User: The target is a DUF2141 domain-containing protein from Flavobacteriales: MFSGYSQSIKNKHSLNITVTNFKNTKGSLRVCITDQKNNFLKDCLFSQIVSIEDDNVSLSFENLKNGTYAVSVYHDENNNGILETSGLFGFPSEPFGFSKNPSVRFGPPSFKKSAIIVNNDKNITIKLN

My starting binder is this nanobody: QVQLVESGGGLVQAGGSLRLSCAASGRTFSIIYMGWFRQAPGKEREFVAAISWSSGSTYYADSVKGRFTISRDNAKNTVYLQMNSLKPEDTAVYYCAAKLRIPEGASPFDWGVYWGQGTQVTVSS

The predicted pose of the binder on its target:
Amino acid sequence: MFSGYSQSIKNKHSLNITVTNFKNTKGSLRVCITDQKNNFLKDCLFSQIVSIEDDNVSLSFENLKNGTYAVSVYHDENNNGILETSGLFGFPSEPFGFSKNPSVRFGPPSFKKSAIIVNNDKNITIKLN
Amino acid sequence: QVQLVESGGGLVQAGGSLRLSCAASGRTFSIIYMGWFRQAPGKEREFVAAISWSSGSTYYADSVKGRFTISRDNAKNTVYLQMNSLKPEDTAVYYCAAKLRIPEGASPFDWGVYWGQGTQVTVSS
Repeated sequence: MFSGYSQSIKNKHSLNITVTNFKNTKGSLRVCITDQKNNFLKDCLFSQIVSIEDDNVSLSFENLKNGTYAVSVYHDENNNGILETSGLFGFPSEPFGFSKNPSVRFGPPSFKKSAIIVNNDKNITIKLN
Repeated sequence: QVQLVESGGGLVQAGGSLRLSCAASGRTFSIIYMGWFRQAPGKEREFVAAISWSSGSTYYADSVKGRFTISRDNAKNTVYLQMNSLKPEDTAVYYCAAKLRIPEGASPFDWGVYWGQGTQVTVSS
């Protein structure tokens, strides 16, 4: 008797991302999403390059299967496709961020600390460091 | 890929000396620099000293020149920081850092820098 009230279980989801704390609107935002620990910070499952029009940038990844994902971003101020670095140790000189806004005090975080579970449509905010 | 373990921190009176050690393990063959940073309460982490692993060239922050000496033992994959003429303003957590060679074509987030857990140095007046 409940067949008329059931809804289809959605197995493809939207991840809506808002990136904040831009210091300027030069260049573009580069965004990478991965679903595997071994590819985290190495290869992207999907990626986007988004223009920066104001203090915040909004973007979406559509049609994501149920799973665990980590998102990494950086503000490519000169549009050369490289996260700029400086000094003897080559620390990032351009802003960057990760899903769940984990500590980056000692370098990039682990996949586990950055990963979000996507089993429905999700909205997340990433604050640039 | 690389683990760093600091030792040698402690409490010392102004004018005294301490020697910090940092031993690297793991994929140490790729190390190109090792060095020390420090962070005092309420301040940003700042550079203290570094040494090139191949050439032995040394680099110092102005605030420590003439008082601190960085050295290395490549056989033990260990860097040392000899801290002389210590001042209360040297009080901080000291972090060892290693810079590894980054392969060509590495991702934008592969900075190749590894950190120790830190060791406390407290200089009383």

Where do they meet?

Expert: Every structure and binding outcome here is predicted rather than measured. Numbering runs sequentially along each chain, with no antibody scheme.

The site is mostly hydrophobic. The binder's CDR3 loop lies against target strand residues including Tyr74, Phe96 and Phe98, along with the target's Leu41 and Leu83. A target loop bearing Leu88, Phe89 and Phe91 meets the CDRs and framework, while the target's Arg105 and Phe106 meet the framework alone.

User: Binder Phe109, in CDR3, touches target Leu41, Ser72, Val73, Tyr74, Leu83 and Phe98. Is the interaction likely to be reinforced by F109W?

Expert: Yes, likely reinforced. Trp109 keeps those contacts and adds target Phe96, so its larger ring probably fills this hydrophobic patch better. This variant becomes the baseline, the design that further changes are made on and compared with.

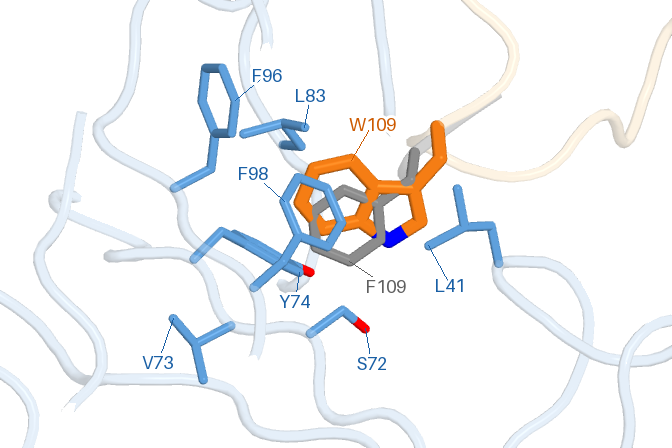
F109W is shown with the old side chain in gray, the new one in orange, and target residues including Tyr74, Phe96 and Phe98 in blue. Throughout, dashed lines are the polar contacts of just the one model drawn; the description keeps to bonds found in a majority of the models.

User: I only have budget for variants that improve binding. Binder Tyr33 in CDR1 touches target Leu88 and Phe89, and Val113 in CDR3 touches target Phe89 and Phe91. Does Y33R with V113I qualify?

Expert: It qualifies; predicted binding goes up, and both changes enter the baseline. Both positions keep their partners, Arg33 adds a hydrogen bond to the backbone of target Leu88, and binder Phe47 now touches that leucine too. The new bond or isoleucine's extra carbon could be responsible, but this variant cannot separate them.

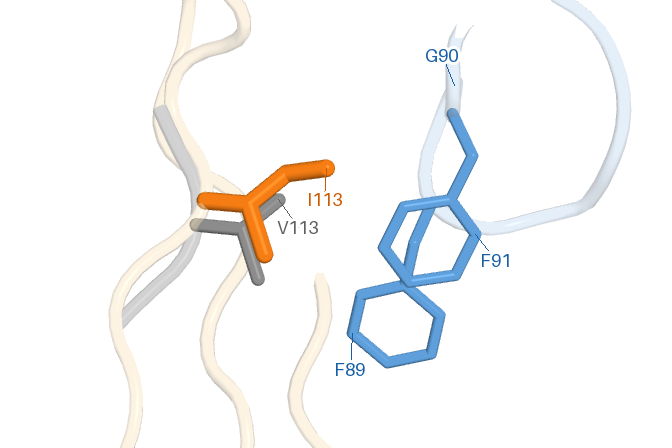
V113I is shown beside target Phe89, Gly90 and Phe91.

User: Binder Trp109 sits on the target's strand patch, and Ile113 against target Phe89 and Phe91. Does a variant with W109F and I113V bind more tightly than the baseline?

Expert: No, far less tightly, by prediction. Phe109 lacks the contact with target Val73, while Val113 keeps both phenylalanines. Shrinking both side chains probably loosens the packing, and keeping Arg33 does not make up for it. The baseline stays.

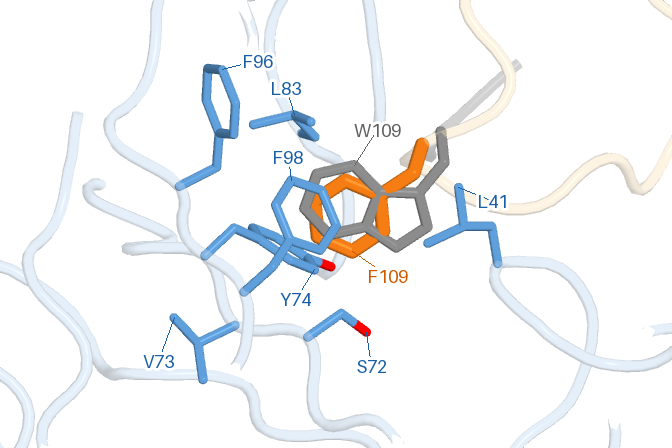
W109F is shown among target residues including Val73, Tyr74 and Phe96.

User: Binder Arg33 lies against target Leu88 and Phe89 and bonds to the Leu88 backbone. Is the interaction likely to be reinforced by R33W?

Expert: No, likely undermined, and badly. The prediction finds no reliable placement for this variant, so its contacts are unknown. A broad, rigid indole may not fit beside this target loop. Arg33 stays.

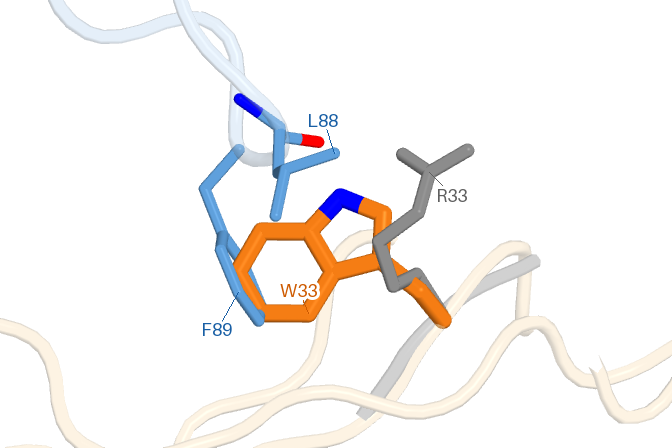
R33W is laid onto the earlier design's pose, beside target Leu88 and Phe89.

User: Binder Trp109 spans the target's Leu41, Leu83 and strand residues, Val73 among them. Does W109F alone qualify for my budget?

Expert: It doesn't; predicted binding goes down. Phe109 again misses target Val73, consistent with a smaller ring covering less surface. The loss is milder than when I113V accompanies it, which suggests that Ile113 makes its own contribution.

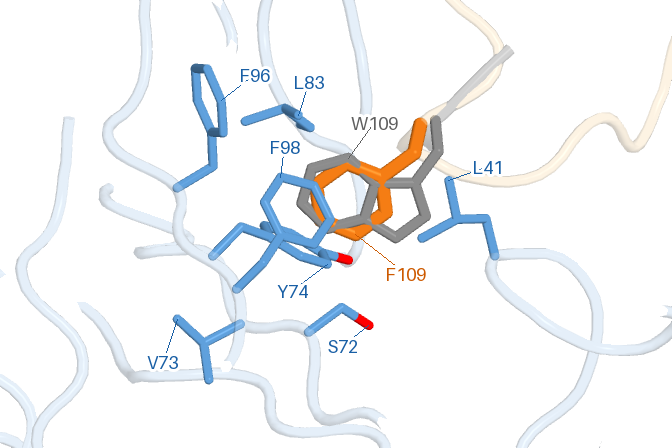
W109F is shown with target residues including Leu41, Val73 and Phe98.

User: In CDR3, binder Pro108 touches target Tyr74, and binder Trp111 touches the target's Leu83, Pro92, Phe96, Gly107 and Pro108. Does the variant with P108Y and W111E bind more tightly than the baseline?

Expert: No, it is predicted to bind far less tightly, and no dependable complex emerges. Putting a charged carboxylate where an indole covers nonpolar surface is a plausible cause, though the tyrosine could also contribute. Neither change is kept.

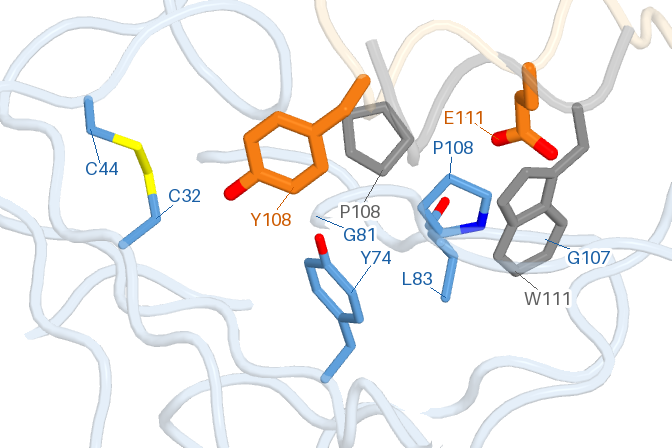
P108Y and W111E are shown near target residues including Tyr74, Leu83, Gly107 and Pro108.

User: Binder Tyr59, in CDR2, rests on target Leu88. Is the interaction likely to be reinforced by Y59H?

Expert: No, likely left as is. His59 still rests on Leu88, so either ring seems adequate for this contact. The baseline keeps Tyr59.

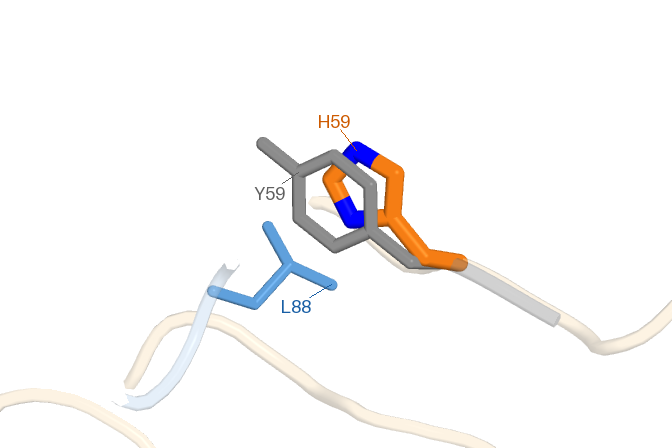
Y59H is shown next to target Leu88.

User: Binder Trp109 reaches target Leu41 and Leu83 as well as the strands. Does W109L earn a place in my budget?

Expert: It doesn't; computed binding goes down. Leu109 keeps the strand contacts but loses both target leucines. Binder Ser107 and Asp110 gain contacts with target Leu41, while the framework loses hydrogen bonds to target Arg105 and a contact with Phe106. Leucine is hydrophobic but probably too small to span the patch, and the binder may shift in response.

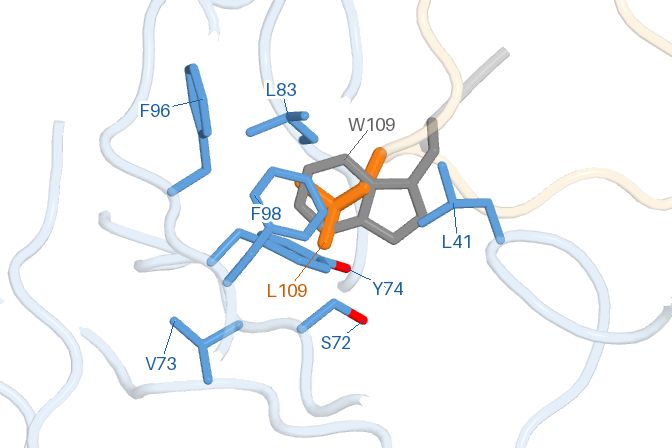
W109L is shown among target residues including Leu41, Tyr74 and Leu83.

User: Binder Met34, in CDR1, only grazes target Phe89, while Ile113 presses against target Phe89 and Phe91. Does the variant with M34F and I113F bind more tightly than the baseline?

Expert: No, less tightly in the prediction. Phe34 remains marginal to the interface, and Phe113 keeps target Phe91 but trades Phe89 for Pro92. The ring may fit that loop less well than isoleucine, although an effect of Phe34 on the nanobody's fold cannot be excluded. Both changes are dropped.

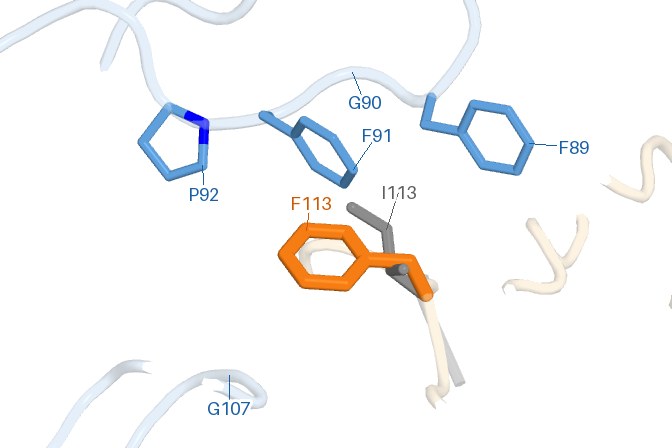
I113F is shown with target residues including Phe89, Phe91 and Pro92.

User: Binder Trp111 nestles among the target's Leu83, Pro92, Phe96, Gly107 and Pro108. Is the interaction likely to be reinforced by W111R?

Expert: No, likely undermined severely, with no trustworthy bound arrangement. This time position 111 changes alone. Leucine, proline and phenylalanine suit a broad aromatic partner and probably offer little compensation for burying a charge.

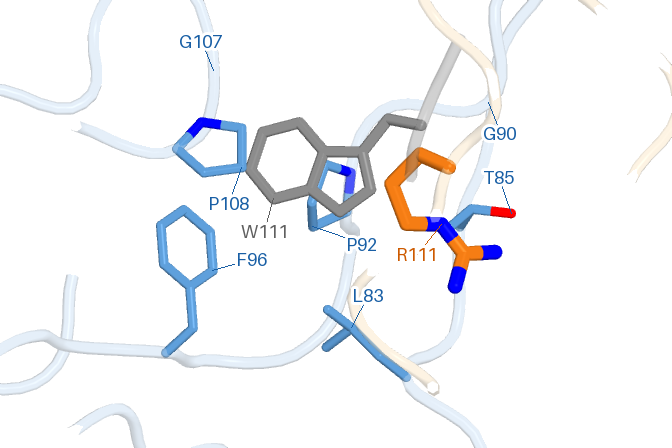
W111R is shown among target residues including Leu83, Pro92 and Phe96.

User: Binder Trp109 has target Tyr74, Phe96 and Phe98 as aromatic neighbors. Does W109M qualify for my budget?

Expert: It doesn't; predicted binding falls sharply, and the binder cannot be placed with confidence. Flexible methionine may lack the flat, rigid surface this patch favors. There are no contacts to explain why it fares worse than leucine.

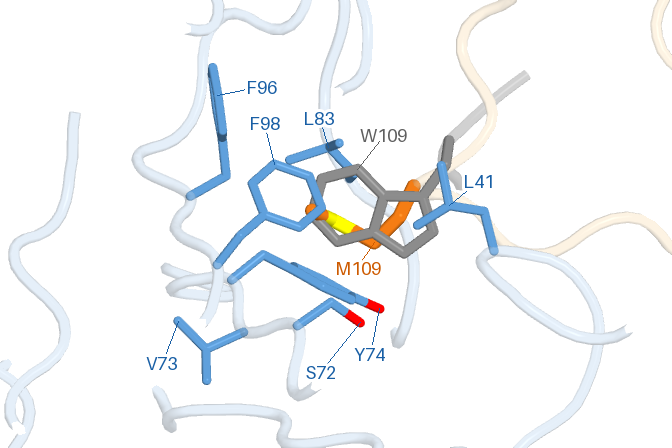
W109M is shown with target residues including Tyr74, Phe96 and Phe98.

User: Binder Gly35, in CDR1, makes only glancing contact with target Phe89. Does the G35L variant bind more tightly than the baseline?

Expert: No, it is expected to bind much less tightly, and no convincing complex forms in the model. Glycine's lack of a side chain may leave room for target Phe89 or neighboring binder residues, which leucine would crowd.

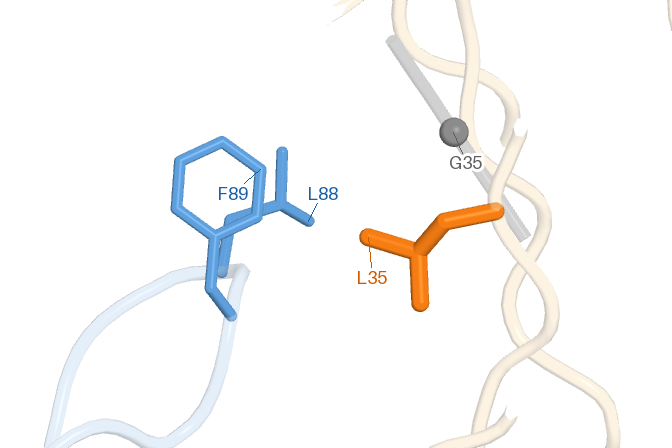
G35L is shown beside target Leu88 and Phe89.

User: Binder Ser107, in CDR3, hydrogen-bonds to the backbone of target Leu41. Is the interaction likely to be reinforced by S107A?

Expert: No, likely undermined by a wide margin. Ala107 has no hydroxyl and hardly reaches Leu41. The lost bond probably helps hold CDR3 in position beside the hydrophobic patch, so Ser107 stays.

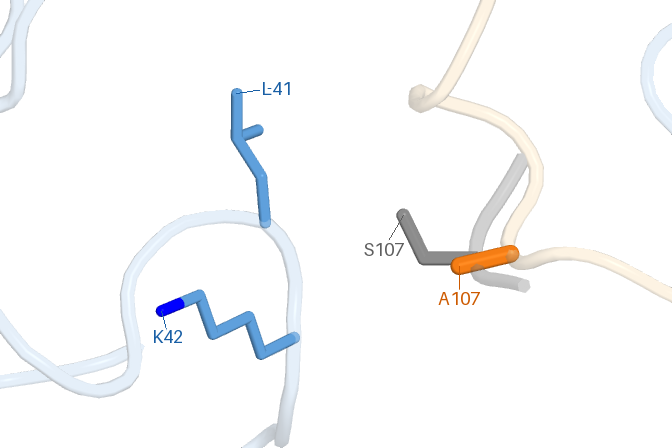
S107A is shown near target Leu41 and Lys42.

User: Binder Ala98, in CDR3, just brushes target Phe89, while Trp109 covers the target's strand patch. Does A98L with W109V qualify for my budget?

Expert: It doesn't; predicted binding drops steeply, leaving no reliable structure to inspect. Valine is the likelier culprit, since the other smaller residues at 109 also lose ground, but the two changes are not separated here.

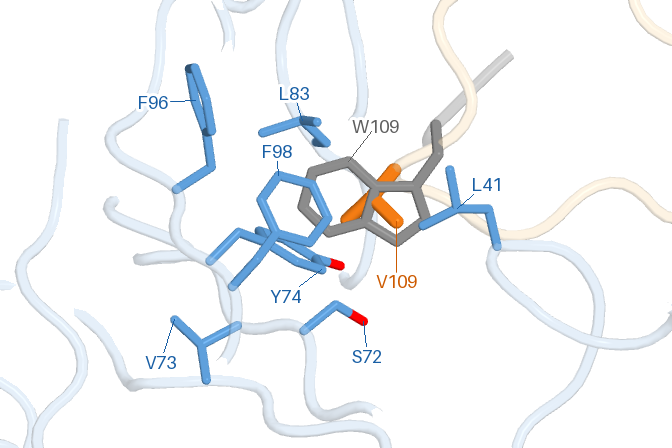
W109V is shown among target residues including Leu41, Tyr74 and Phe98.

User: Binder Pro108 touches only target Tyr74. Does the P108M variant bind more tightly than the baseline?

Expert: Yes, more tightly, as modelled, and it becomes the baseline. Met108 keeps Tyr74 and extends to target Ile82 and Leu83, although binder Trp109 gives up target Ser72 and Val73. The longer nonpolar side chain probably covers hydrophobic surface that proline cannot reach, and removing proline may also let the loop adjust.

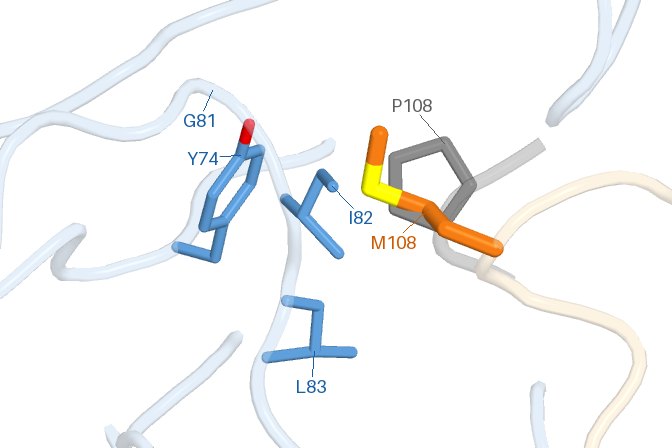
P108M is shown with target Tyr74, Gly81, Ile82 and Leu83.

User: Binder Ala98 scarcely contacts target Phe89. Is the interaction likely to be reinforced by A98F?

Expert: No, likely left as is, so Ala98 stays. Phe98 in the binder is just as peripheral, perhaps because it points away from the target. This tolerance of bulk adds to the suspicion that valine causes the loss when A98L and W109V are paired.

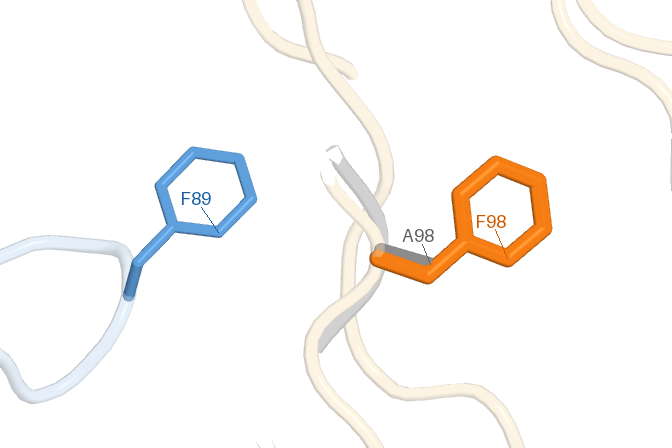
A98F is shown near target Phe89.

User: Binder Arg33 touches target Leu88 and Phe89 and hydrogen-bonds to the Leu88 backbone. Does R33I qualify for my budget?

Expert: It doesn't; predicted binding is flat, and Arg33 stays. Ile33 loses the hydrogen bond but still touches both residues. Either that bond adds little, or isoleucine's nonpolar packing makes up for it.

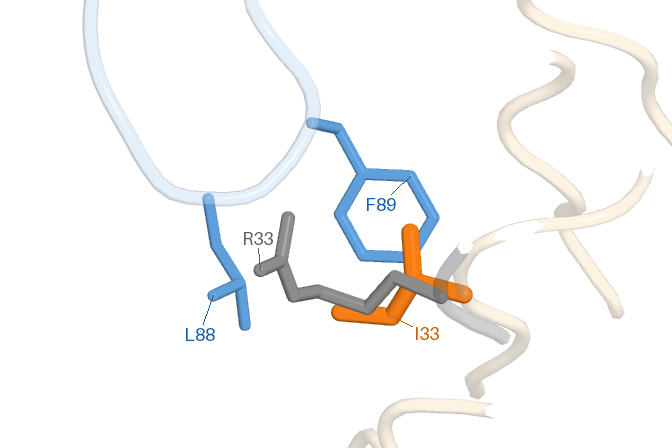
R33I is shown beside target Leu88 and Phe89.

User: Which design comes out best overall?

Expert: The one carrying Y33R, P108M, F109W and V113I. It is predicted to bind far better than the starting nanobody, with a confidently modelled interface. Its sequence is: QVQLVESGGGLVQAGGSLRLSCAASGRTFSIIRMGWFRQAPGKEREFVAAISWSSGSTYYADSVKGRFTISRDNAKNTVYLQMNSLKPEDTAVYYCAAKLRIPEGASMWDWGIYWGQGTQVTVSS

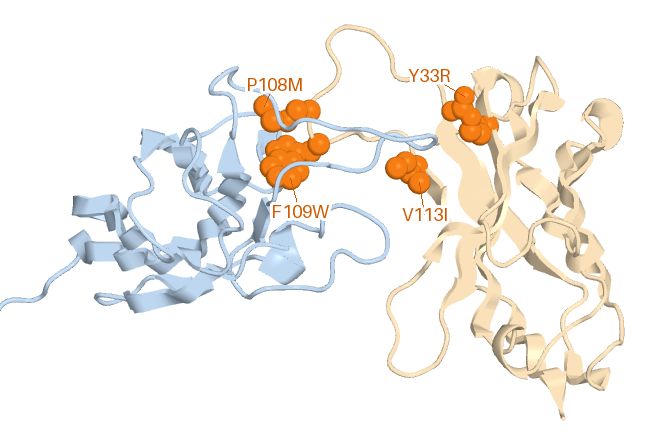
The final complex shows the target in pale blue and the binder in pale orange, with side chains that differ from the start as orange spheres.

User: What does this target want from a binder?

Expert: The predictions favor a CDR3 that covers the hydrophobic site with well-fitted nonpolar side chains. Tryptophan is the best residue tried at binder position 109, against target Tyr74, Phe96 and Phe98, and at 111, among the target's Leu83 and prolines. Methionine at 108 extends the coverage to target Ile82, and isoleucine at 113 appears to suit target Phe89 and Phe91. Beside them, position 107 favors serine, apparently for its bond to the target's Leu41 backbone.

The binder's framework adds aromatic contacts from Phe37, Tyr95 and Trp115, plus hydrogen bonds to target Arg105, though no variant changes those residues. There is some freedom elsewhere in the binder: arginine or isoleucine at 33, tyrosine or histidine at 59, and alanine or phenylalanine at 98 give similar predicted binding.

The predictions argue against shrinking Trp109, putting a charge at 111, removing the Ser107 hydroxyl, or crowding the target's Leu88 and Phe89 with tryptophan at binder position 33 or leucine in place of Gly35.